Nanobody design against mouse CD59A glycoprotein

Target, CD59A glycoprotein from Mus musculus: LTCYHCFQPVVSSCNMNSTCSPDQDSCLYAVAGMQVYQRCWKQSDCHGEIIMDQLEETKLKFRCCQFNLCNKS

Starting nanobody, numbered sequentially along the chain: QVQLVESGGGMVQPGGSLRLSCAASGFTSGFFGMSWVRRAPGKGPEWVSDILGRTGTTWYADSVKGRFTISRDNAKNTLYLQMNSLKPEDTALYYCARFDKVGGKYSVHWGQGTQVTVSS

Structure prediction before any mutation:
């Protein structure tokens, strides 16, 4: 699985990508205000409370998806 | 004043190993994550690895996966990059970057870089 992956949250589009580790079986797209997170993600961790904890955000909109480069706005 | 100082670079033969360090000082609060980024001659910056949040979850670029390991020592406020099985393509100036988040605002701090040269 290949996902868009940027090392910092971005205000605009993320064009970098990565082949995920075997346990990262989904792509995350998460938005906190103006900040957008795009990363390889473990599907079992695709829950609001877990995502907010790991990204240290208090409010997010998010989705996880399971095909190559699917985590685009 | 805030400061990031990279060290541990040098010349090494293909197949060799190096361990880079990034010592952070002067930071008061707002830690979010740290990254290694490299710049090869004539190329733009390339993300290498990051470590994020309290859990210390890590990610690696495809080009280094399985060969490089990012870690941190929070007591020493230091980030590390263990680089094994080095290739000539890994030759670059390696920077650490620290991301702080305070009041929902991000700030990014960069070090000066440490040179890694992989050559016979």
């Amino acid at each position: 699985l290949t996902c868009y992956h940027c090392f910092q949250p971005v205000v605009s589009s993320c064009n970098m990508n990565s082949t995920c580790s075997p346990d990262q079986d989904s792509c995350l797209y998460a938005v906190a205000g103006m900040q957008v997170y795009q990363r390889c993600w473990k599907q079992s961790d695709c829950h609001g409370e877990i995502i907010m904890d790991q990204l240290e955000e208090t409010k997010l909109k998010f989705r996880c998806c399971q095909f190559n480069l699917c985590n685009k706005s | 004043q805030v400061q990031l100082v990279e060290s541990g670079g040098g010349m090494v033969q293909p197949g060799g190993s190096l361990r880079l360090s990034c010592a952070a000082s002067g930071f008061t609060s707002g830690f979010f994550g740290m990254s290694w980024v490299r710049r090869a001659p004539g190329k733009g910056p390339e993300w290498v690895s990051d470590i994020l949040g309290r859990t210390g979850t890590t990610w690696y670029a495809d080009s280094v996966k399985g060969r490089f390991t990012i870690s941190r020592d929070n007591a020493k406020n230091t980030l590390y990059l263990q680089m094994n099985s080095l290739k000539p393509e890994d030759t670059a100036l390696y920077y650490c970057a620290r991301f702080d988040k305070v009041g929902g605002k991000y700030s990014v701090h960069w070090g000066q870089g440490t040179q890694v040269t992989v050559s016979s």

All structures and binding outcomes here are computational predictions, and none has been measured.

Round 1. D50M replaces the binder's CDR2 Asp50, which rests against target Phe7 and forms a salt bridge with target Arg39. With this mutation, predicted binding gets worse, and the starting design remains the reference, the best design so far. The mutant has no reliable placement on the target, plausibly because methionine cannot pair with the arginine's charge.

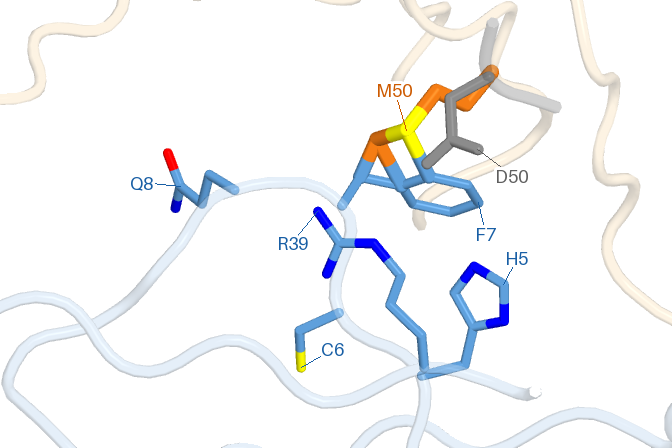
D50M near target His5, Phe7 and Arg39, with the old side chain gray, the new one orange and target residues blue. Dashes in these pictures mark polar contacts in a single prediction; the text follows the consensus of the predictions, so the two can differ.

Round 2. G33L in CDR1 joins F99R and Y106R in CDR3. Gly33 has no stable contact, Phe99 lies against target Phe7 and Gln8, and Tyr106 meets target Pro9 and Gln35 while hydrogen-bonding to Tyr37 and Glu57. The sequence containing these mutations is predicted to bind far more tightly and becomes the reference. In a shifted pose, Leu33 covers target Phe7 and Arg39, Arg99 hydrogen-bonds to target Gln35, and Arg106 pairs with target Glu57 and bonds to the Glu56 backbone. Added packing and complementary charge may both help, though their shares cannot be separated.

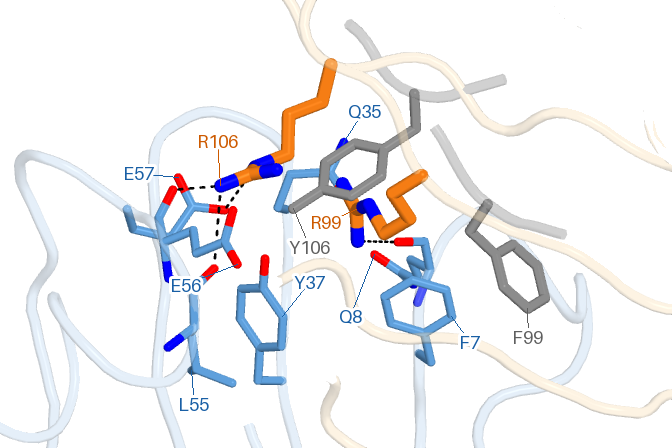
Y106R and F99R beside target Phe7, Gln35, Glu56 and Glu57.

Round 3. R99W replaces the CDR3 arginine that hydrogen-bonds to target Gln35. The mutation is expected to leave the binder about as potent as the reference, and it is not kept. Trp99 lies against target Phe7, Gln8 and Pro9, so aromatic packing may offset the lost polar contact.

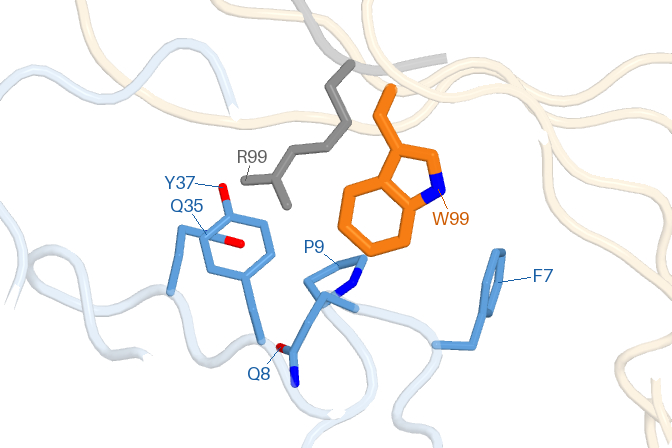
R99W among target Phe7, Gln8, Pro9 and Gln35.

Round 4. F32Y, G56D, T58R and K105I span all three CDRs. Phe32 contacts target Glu56 through packing and a backbone hydrogen bond, Thr58 grazes target Gln24, and Gly56 and Lys105 have no regular partners. For this set, modelled binding gets worse, and the reference stands. Tyr32 only brushes target Glu56, the Arg58 backbone bonds to target Gln24, and Asp56 and Ile105 remain unengaged. A looser hold on Glu56 may contribute, but no mutation is isolated.

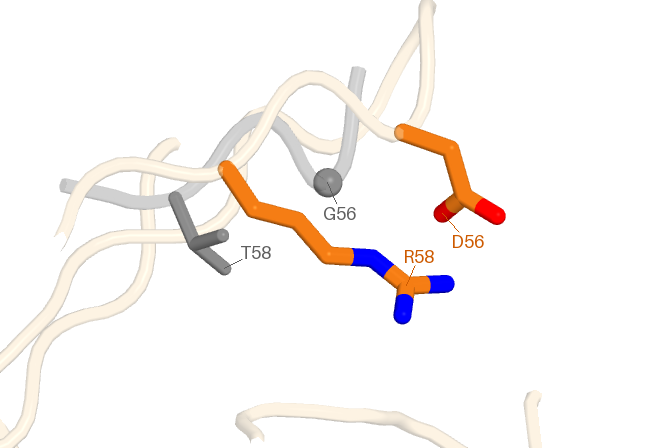
T58R and G56D, with no target residue near enough to draw.

Round 5. F32Y now comes with D100S and S107G in CDR3. Phe32 holds target Glu56, while Asp100 and Ser107 make no lasting contact. This sequence is predicted to bind more loosely and is dropped. Tyr32 hardly reaches target Glu56, the Ser100 backbone bonds to target Gln35, and Gly107 skims target Pro9 and Gln35. Binder Arg106 loses its salt bridge to target Glu57, perhaps because the altered loop presents it differently.

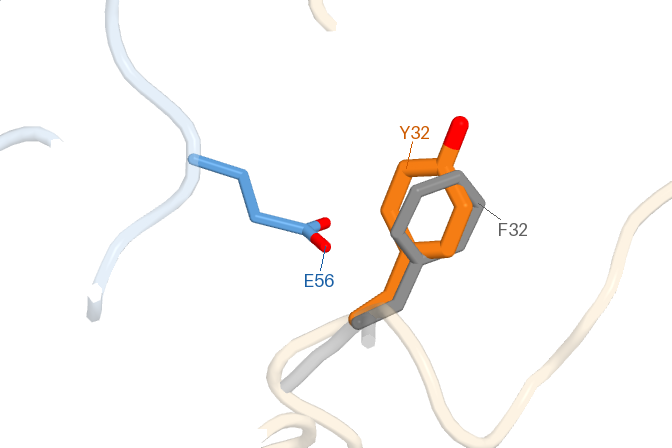
F32Y beside target Glu56.

Round 6. D50T changes Asp50, which in the reference hydrogen-bonds to target His5 and pairs with target Arg39. The mutation is predicted to make the binder far less potent, so aspartate stays. No dependable pose emerges. Both a hydrophobic and a small polar replacement have now lost ground, suggesting that the carboxylate itself matters.

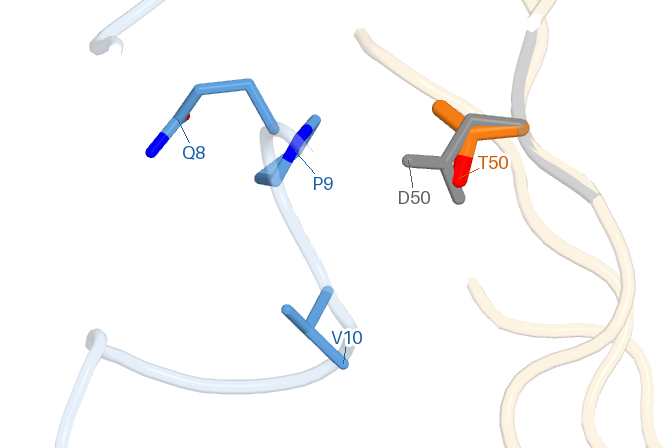
D50T with the old binder overlaid on the new pose, near target Gln8, Pro9 and Val10.

Round 7. L33G, R99Y, D100S and R106Y alter CDR1 and CDR3. Leu33 touches target Phe7 and Arg39, Arg99 bonds to target Gln35, Arg106 engages target Gln35, Glu56 and Glu57, and Asp100 has no steady partner. Here computed binding gets far worse, and the reference is unchanged. The complex is too uncertain to read contacts from. The set removes all the side chains introduced in round 2, which probably accounts for much of the loss.

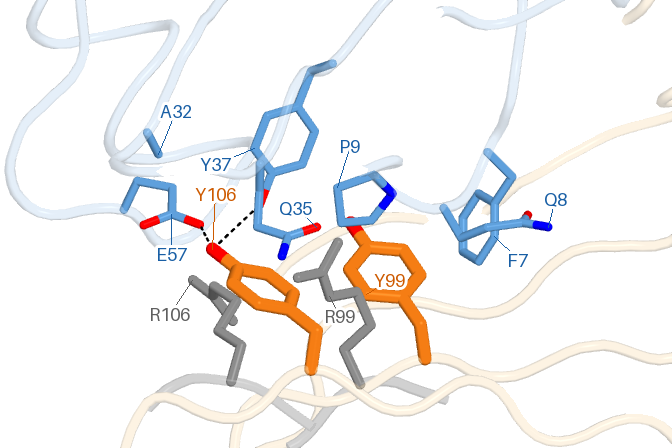
R106Y and R99Y near target Phe7, Pro9, Gln35, Tyr37 and Glu57.

Round 8. L52Y enlarges a CDR2 leucine that sits against target Gln54. The sequence containing it is predicted to bind far more loosely, and leucine is retained. Tyr52 touches target Asp53, Gln54 and Glu56 and bonds to the Asp53 backbone. However, binder Arg54 loses its packing and backbone bond to that aspartate, and binder Thr55 leaves target Gln54. The larger ring seems to gain contacts at its neighbours' expense.

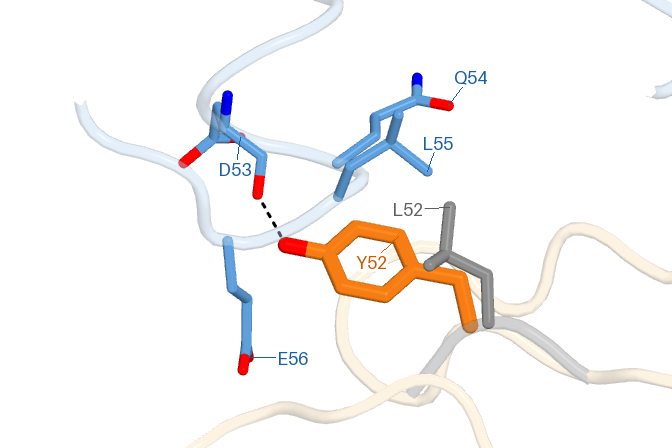
L52Y beside target Asp53, Gln54, Leu55 and Glu56.

Round 9. S35T adds a methyl group to CDR1 Ser35, which lightly touches target Phe7. The binder is expected to be about as potent as the reference, which stays. Thr35 nestles against target Phe7 and Val10, but the hydrogen bonds from binder Asp50 to target His5 and from binder Arg54 to target Asp53 disappear. Gains and losses may cancel.

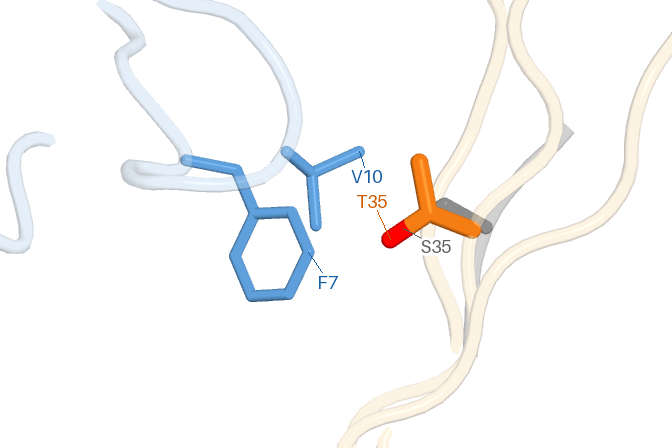
S35T beside target Phe7 and Val10.

Round 10. T57E puts a charge at CDR2 Thr57, which just reaches target Gln24. With this mutation, predicted binding gets slightly worse, so it is left out. Glu57 of the binder hydrogen-bonds to target Gln24 and forms a salt bridge with target Lys42, but also approaches target Asp23. Repulsion there may outweigh the new bonds.

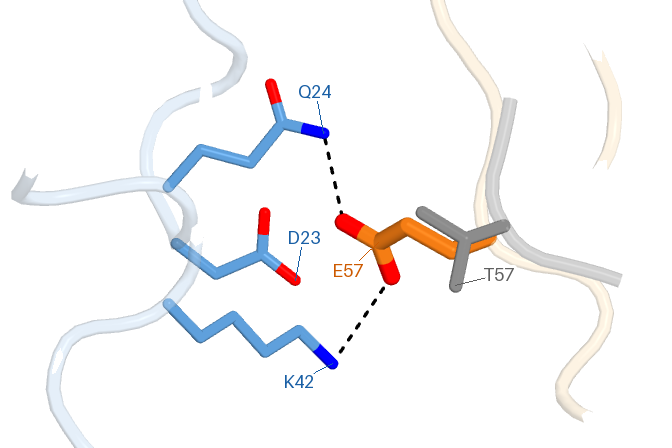
T57E among target Asp23, Gln24 and Lys42.

Round 11. F32Y, T58R and S107G are combined. Phe32 engages target Glu56, Thr58 brushes target Gln24, and Ser107 has no consistent contact. The resulting sequence is modelled as binding more loosely, and the reference holds. Tyr32 and Gly107 have no stable partners, and Arg58 only grazes target Gln24. Weakened contact at position 32 again accompanies a loss, although the cause remains unassigned.

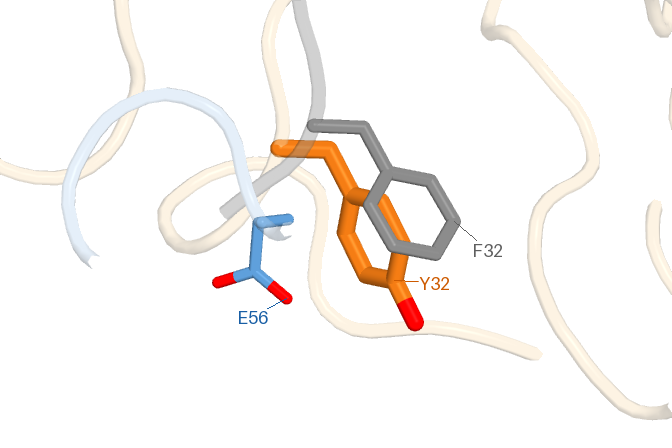
F32Y shown with target Glu56.

Round 12. F32Y and M34S in CDR1 accompany G53R and T58R in CDR2. Phe32 holds target Glu56 and Thr58 skims target Gln24, while Met34 and Gly53 lack steady contacts. These mutations are predicted to make the binder slightly more potent, and all four enter the reference. Arg53 forms a salt bridge with target Glu56, and this time Tyr32 stays against that glutamate. Ser34 and Arg58 add no contact. The new charge pair is a plausible contributor, but G53R is not tested alone.

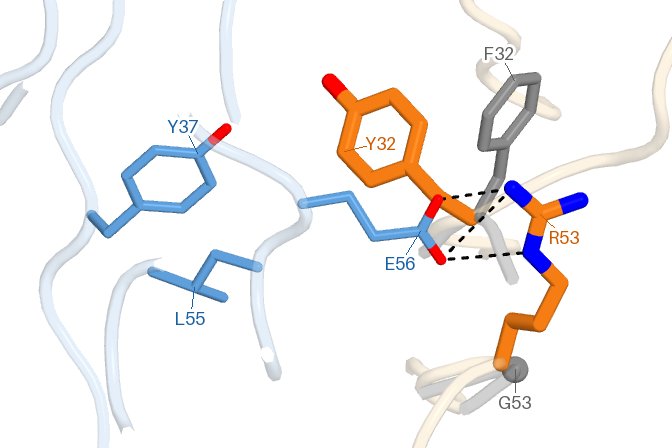
F32Y and G53R near target Tyr37, Leu55 and Glu56.

Round 13. K101R swaps a CDR3 lysine that lightly touches target Glu56 and Thr58. For this mutation, computed binding stays about where it was, and lysine is retained. Arg101 bonds to the backbone of target Glu56 and pairs with target Glu57. The added contacts do not explain the flat result.

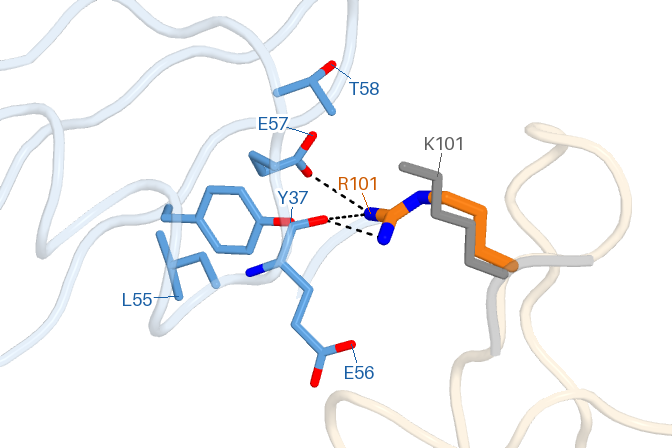
K101R near target Glu56, Glu57 and Thr58.

Round 14. T57I and W59M in CDR2 come with R106K in CDR3. Thr57 grazes target Gln24, and Trp59 lies against target His5, Arg39 and Trp41 while bonding to the Cys40 backbone. Arg106 touches target Gln35 and pairs with target Glu57. This sequence is predicted to bind far more loosely and is discarded. It yields no trustworthy pose. Methionine lacks tryptophan's broad ring and hydrogen-bond donor, making W59M a reasonable suspect, though the other mutations may share the cost.

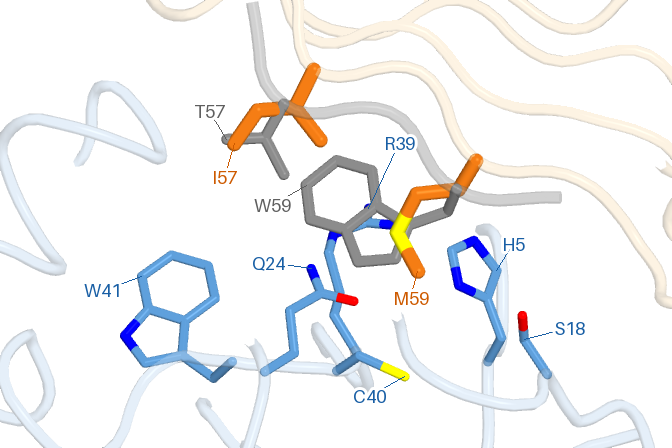
W59M and T57I near target His5, Gln24, Arg39, Cys40 and Trp41.

Round 15. T55S removes a methyl group from CDR2 Thr55, which rests on target Gln54. The mutation is expected to make the binder slightly more potent, and it joins the reference. Ser55 keeps the contact, while binder Leu52 now reaches target Trp41 and Leu55. The smaller side chain may let the loop settle closer.

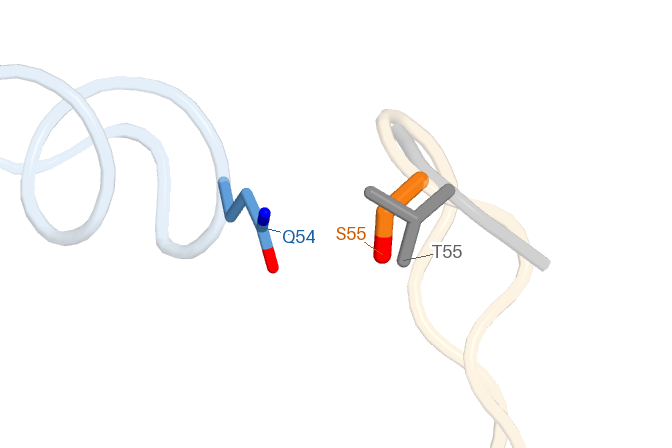
T55S beside target Gln54.

Round 16. Y32P, S55T and T57I alter CDR1 and CDR2. Tyr32 lies on target Glu56, Ser55 on target Gln54, and Thr57 brushes target Gln24 and Gln54. With these mutations, predicted binding gets worse, and none is kept. Pro32 touches target Leu55 and Glu56, Thr55 has no stable contact, and Ile57 stays marginal. Binder Leu52 loses target Trp41 and Leu55, consistent with undoing round 15, although proline could also disturb CDR1.

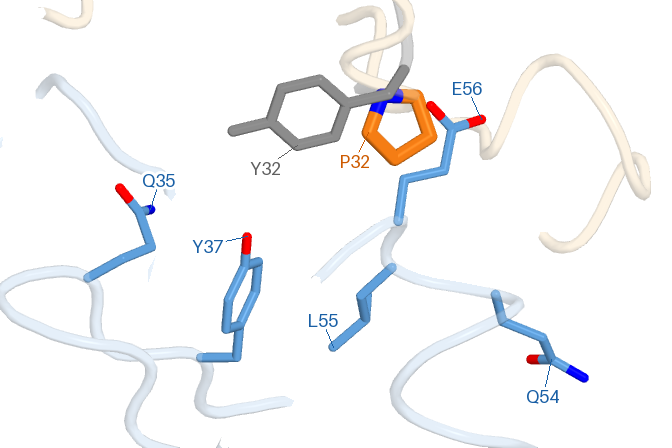
Y32P near target Tyr37, Gln54, Leu55 and Glu56.

Round 17. S55H places a ring where CDR2 Ser55 meets target Gln54. The sequence containing it is modelled as binding more loosely, so serine stays. His55 retains that contact and hydrogen-bonds to target Asp53, but binder Leu52 again parts from target Trp41 and Leu55. As with threonine, extra bulk appears to hinder the neighbouring packing.

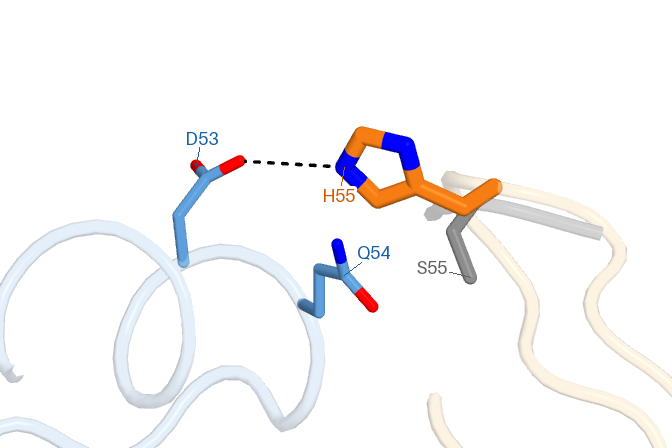
S55H beside target Asp53 and Gln54.

Round 18. Y32L, R99L and K101G remove polar groups from CDR1 and CDR3. In the current reference, Tyr32 touches target Glu56, Arg99 bonds to the backbone of target Phe7, and Lys101 pairs with target Glu57 and bonds to the Glu56 backbone. The mutations are predicted to leave potency about equal, and the reference stays. Leu32 meets target Leu55 and Glu56, Leu99 meets target Pro9, and Gly101 is unengaged. Hydrophobic packing may compensate for the missing polar bonds.

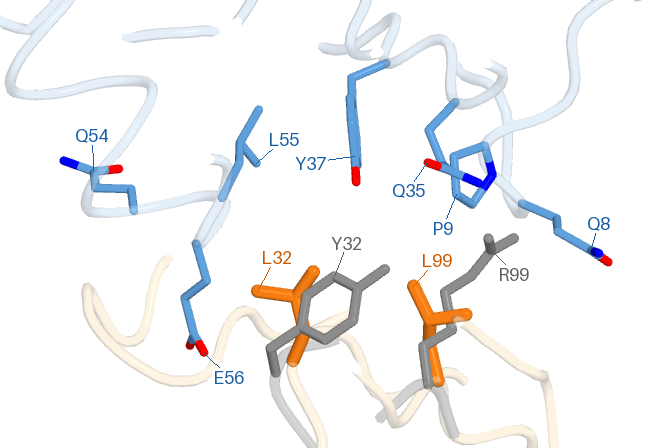
Y32L and R99L near target Pro9, Gln35, Leu55 and Glu56.

The best design overall comes from round 15. It carries F32Y, G33L, M34S, G53R, T55S, T58R, F99R and Y106R, has a confidently modelled interface, and is predicted to bind far better than the start.

Final sequence: QVQLVESGGGMVQPGGSLRLSCAASGFTSGFYLSSWVRRAPGKGPEWVSDILRRSGTRWYADSVKGRFTISRDNAKNTLYLQMNSLKPEDTALYYCARRDKVGGKRSVHWGQGTQVTVSS

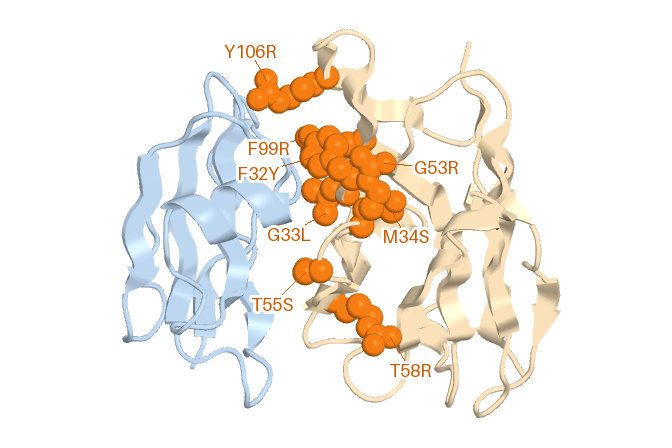
The whole final complex, with the target pale blue, the binder pale orange and side chains that differ from the start as orange spheres.

The predictions favor a binder that meets target His5 and Arg39 with an aspartate at position 50 and, on less direct evidence, a tryptophan at 59. Binder Val37, Trp47 and Trp110 give target Phe7 a hydrophobic surround, and binder Asp62 and Lys65 hydrogen-bond to target Thr19, though these framework positions are untested. The target's acidic Asp53, Glu56 and Glu57 appear to suit positive side chains, supplied by binder Arg53, Arg54, Lys101 and Arg106. The largest predicted gain comes from Leu33, Arg99 and Arg106 together, although position 99 also accepts tryptophan.

In CDR2, the models prefer leucine at 52 and a small serine at 55. They disfavor neutral replacements at 50, tyrosine at 52, added bulk at 55 and, mildly, glutamate at 57 near target Asp23. A new hydrogen bond or salt bridge does not by itself improve predicted binding, particularly when neighbouring residues lose their contacts in exchange.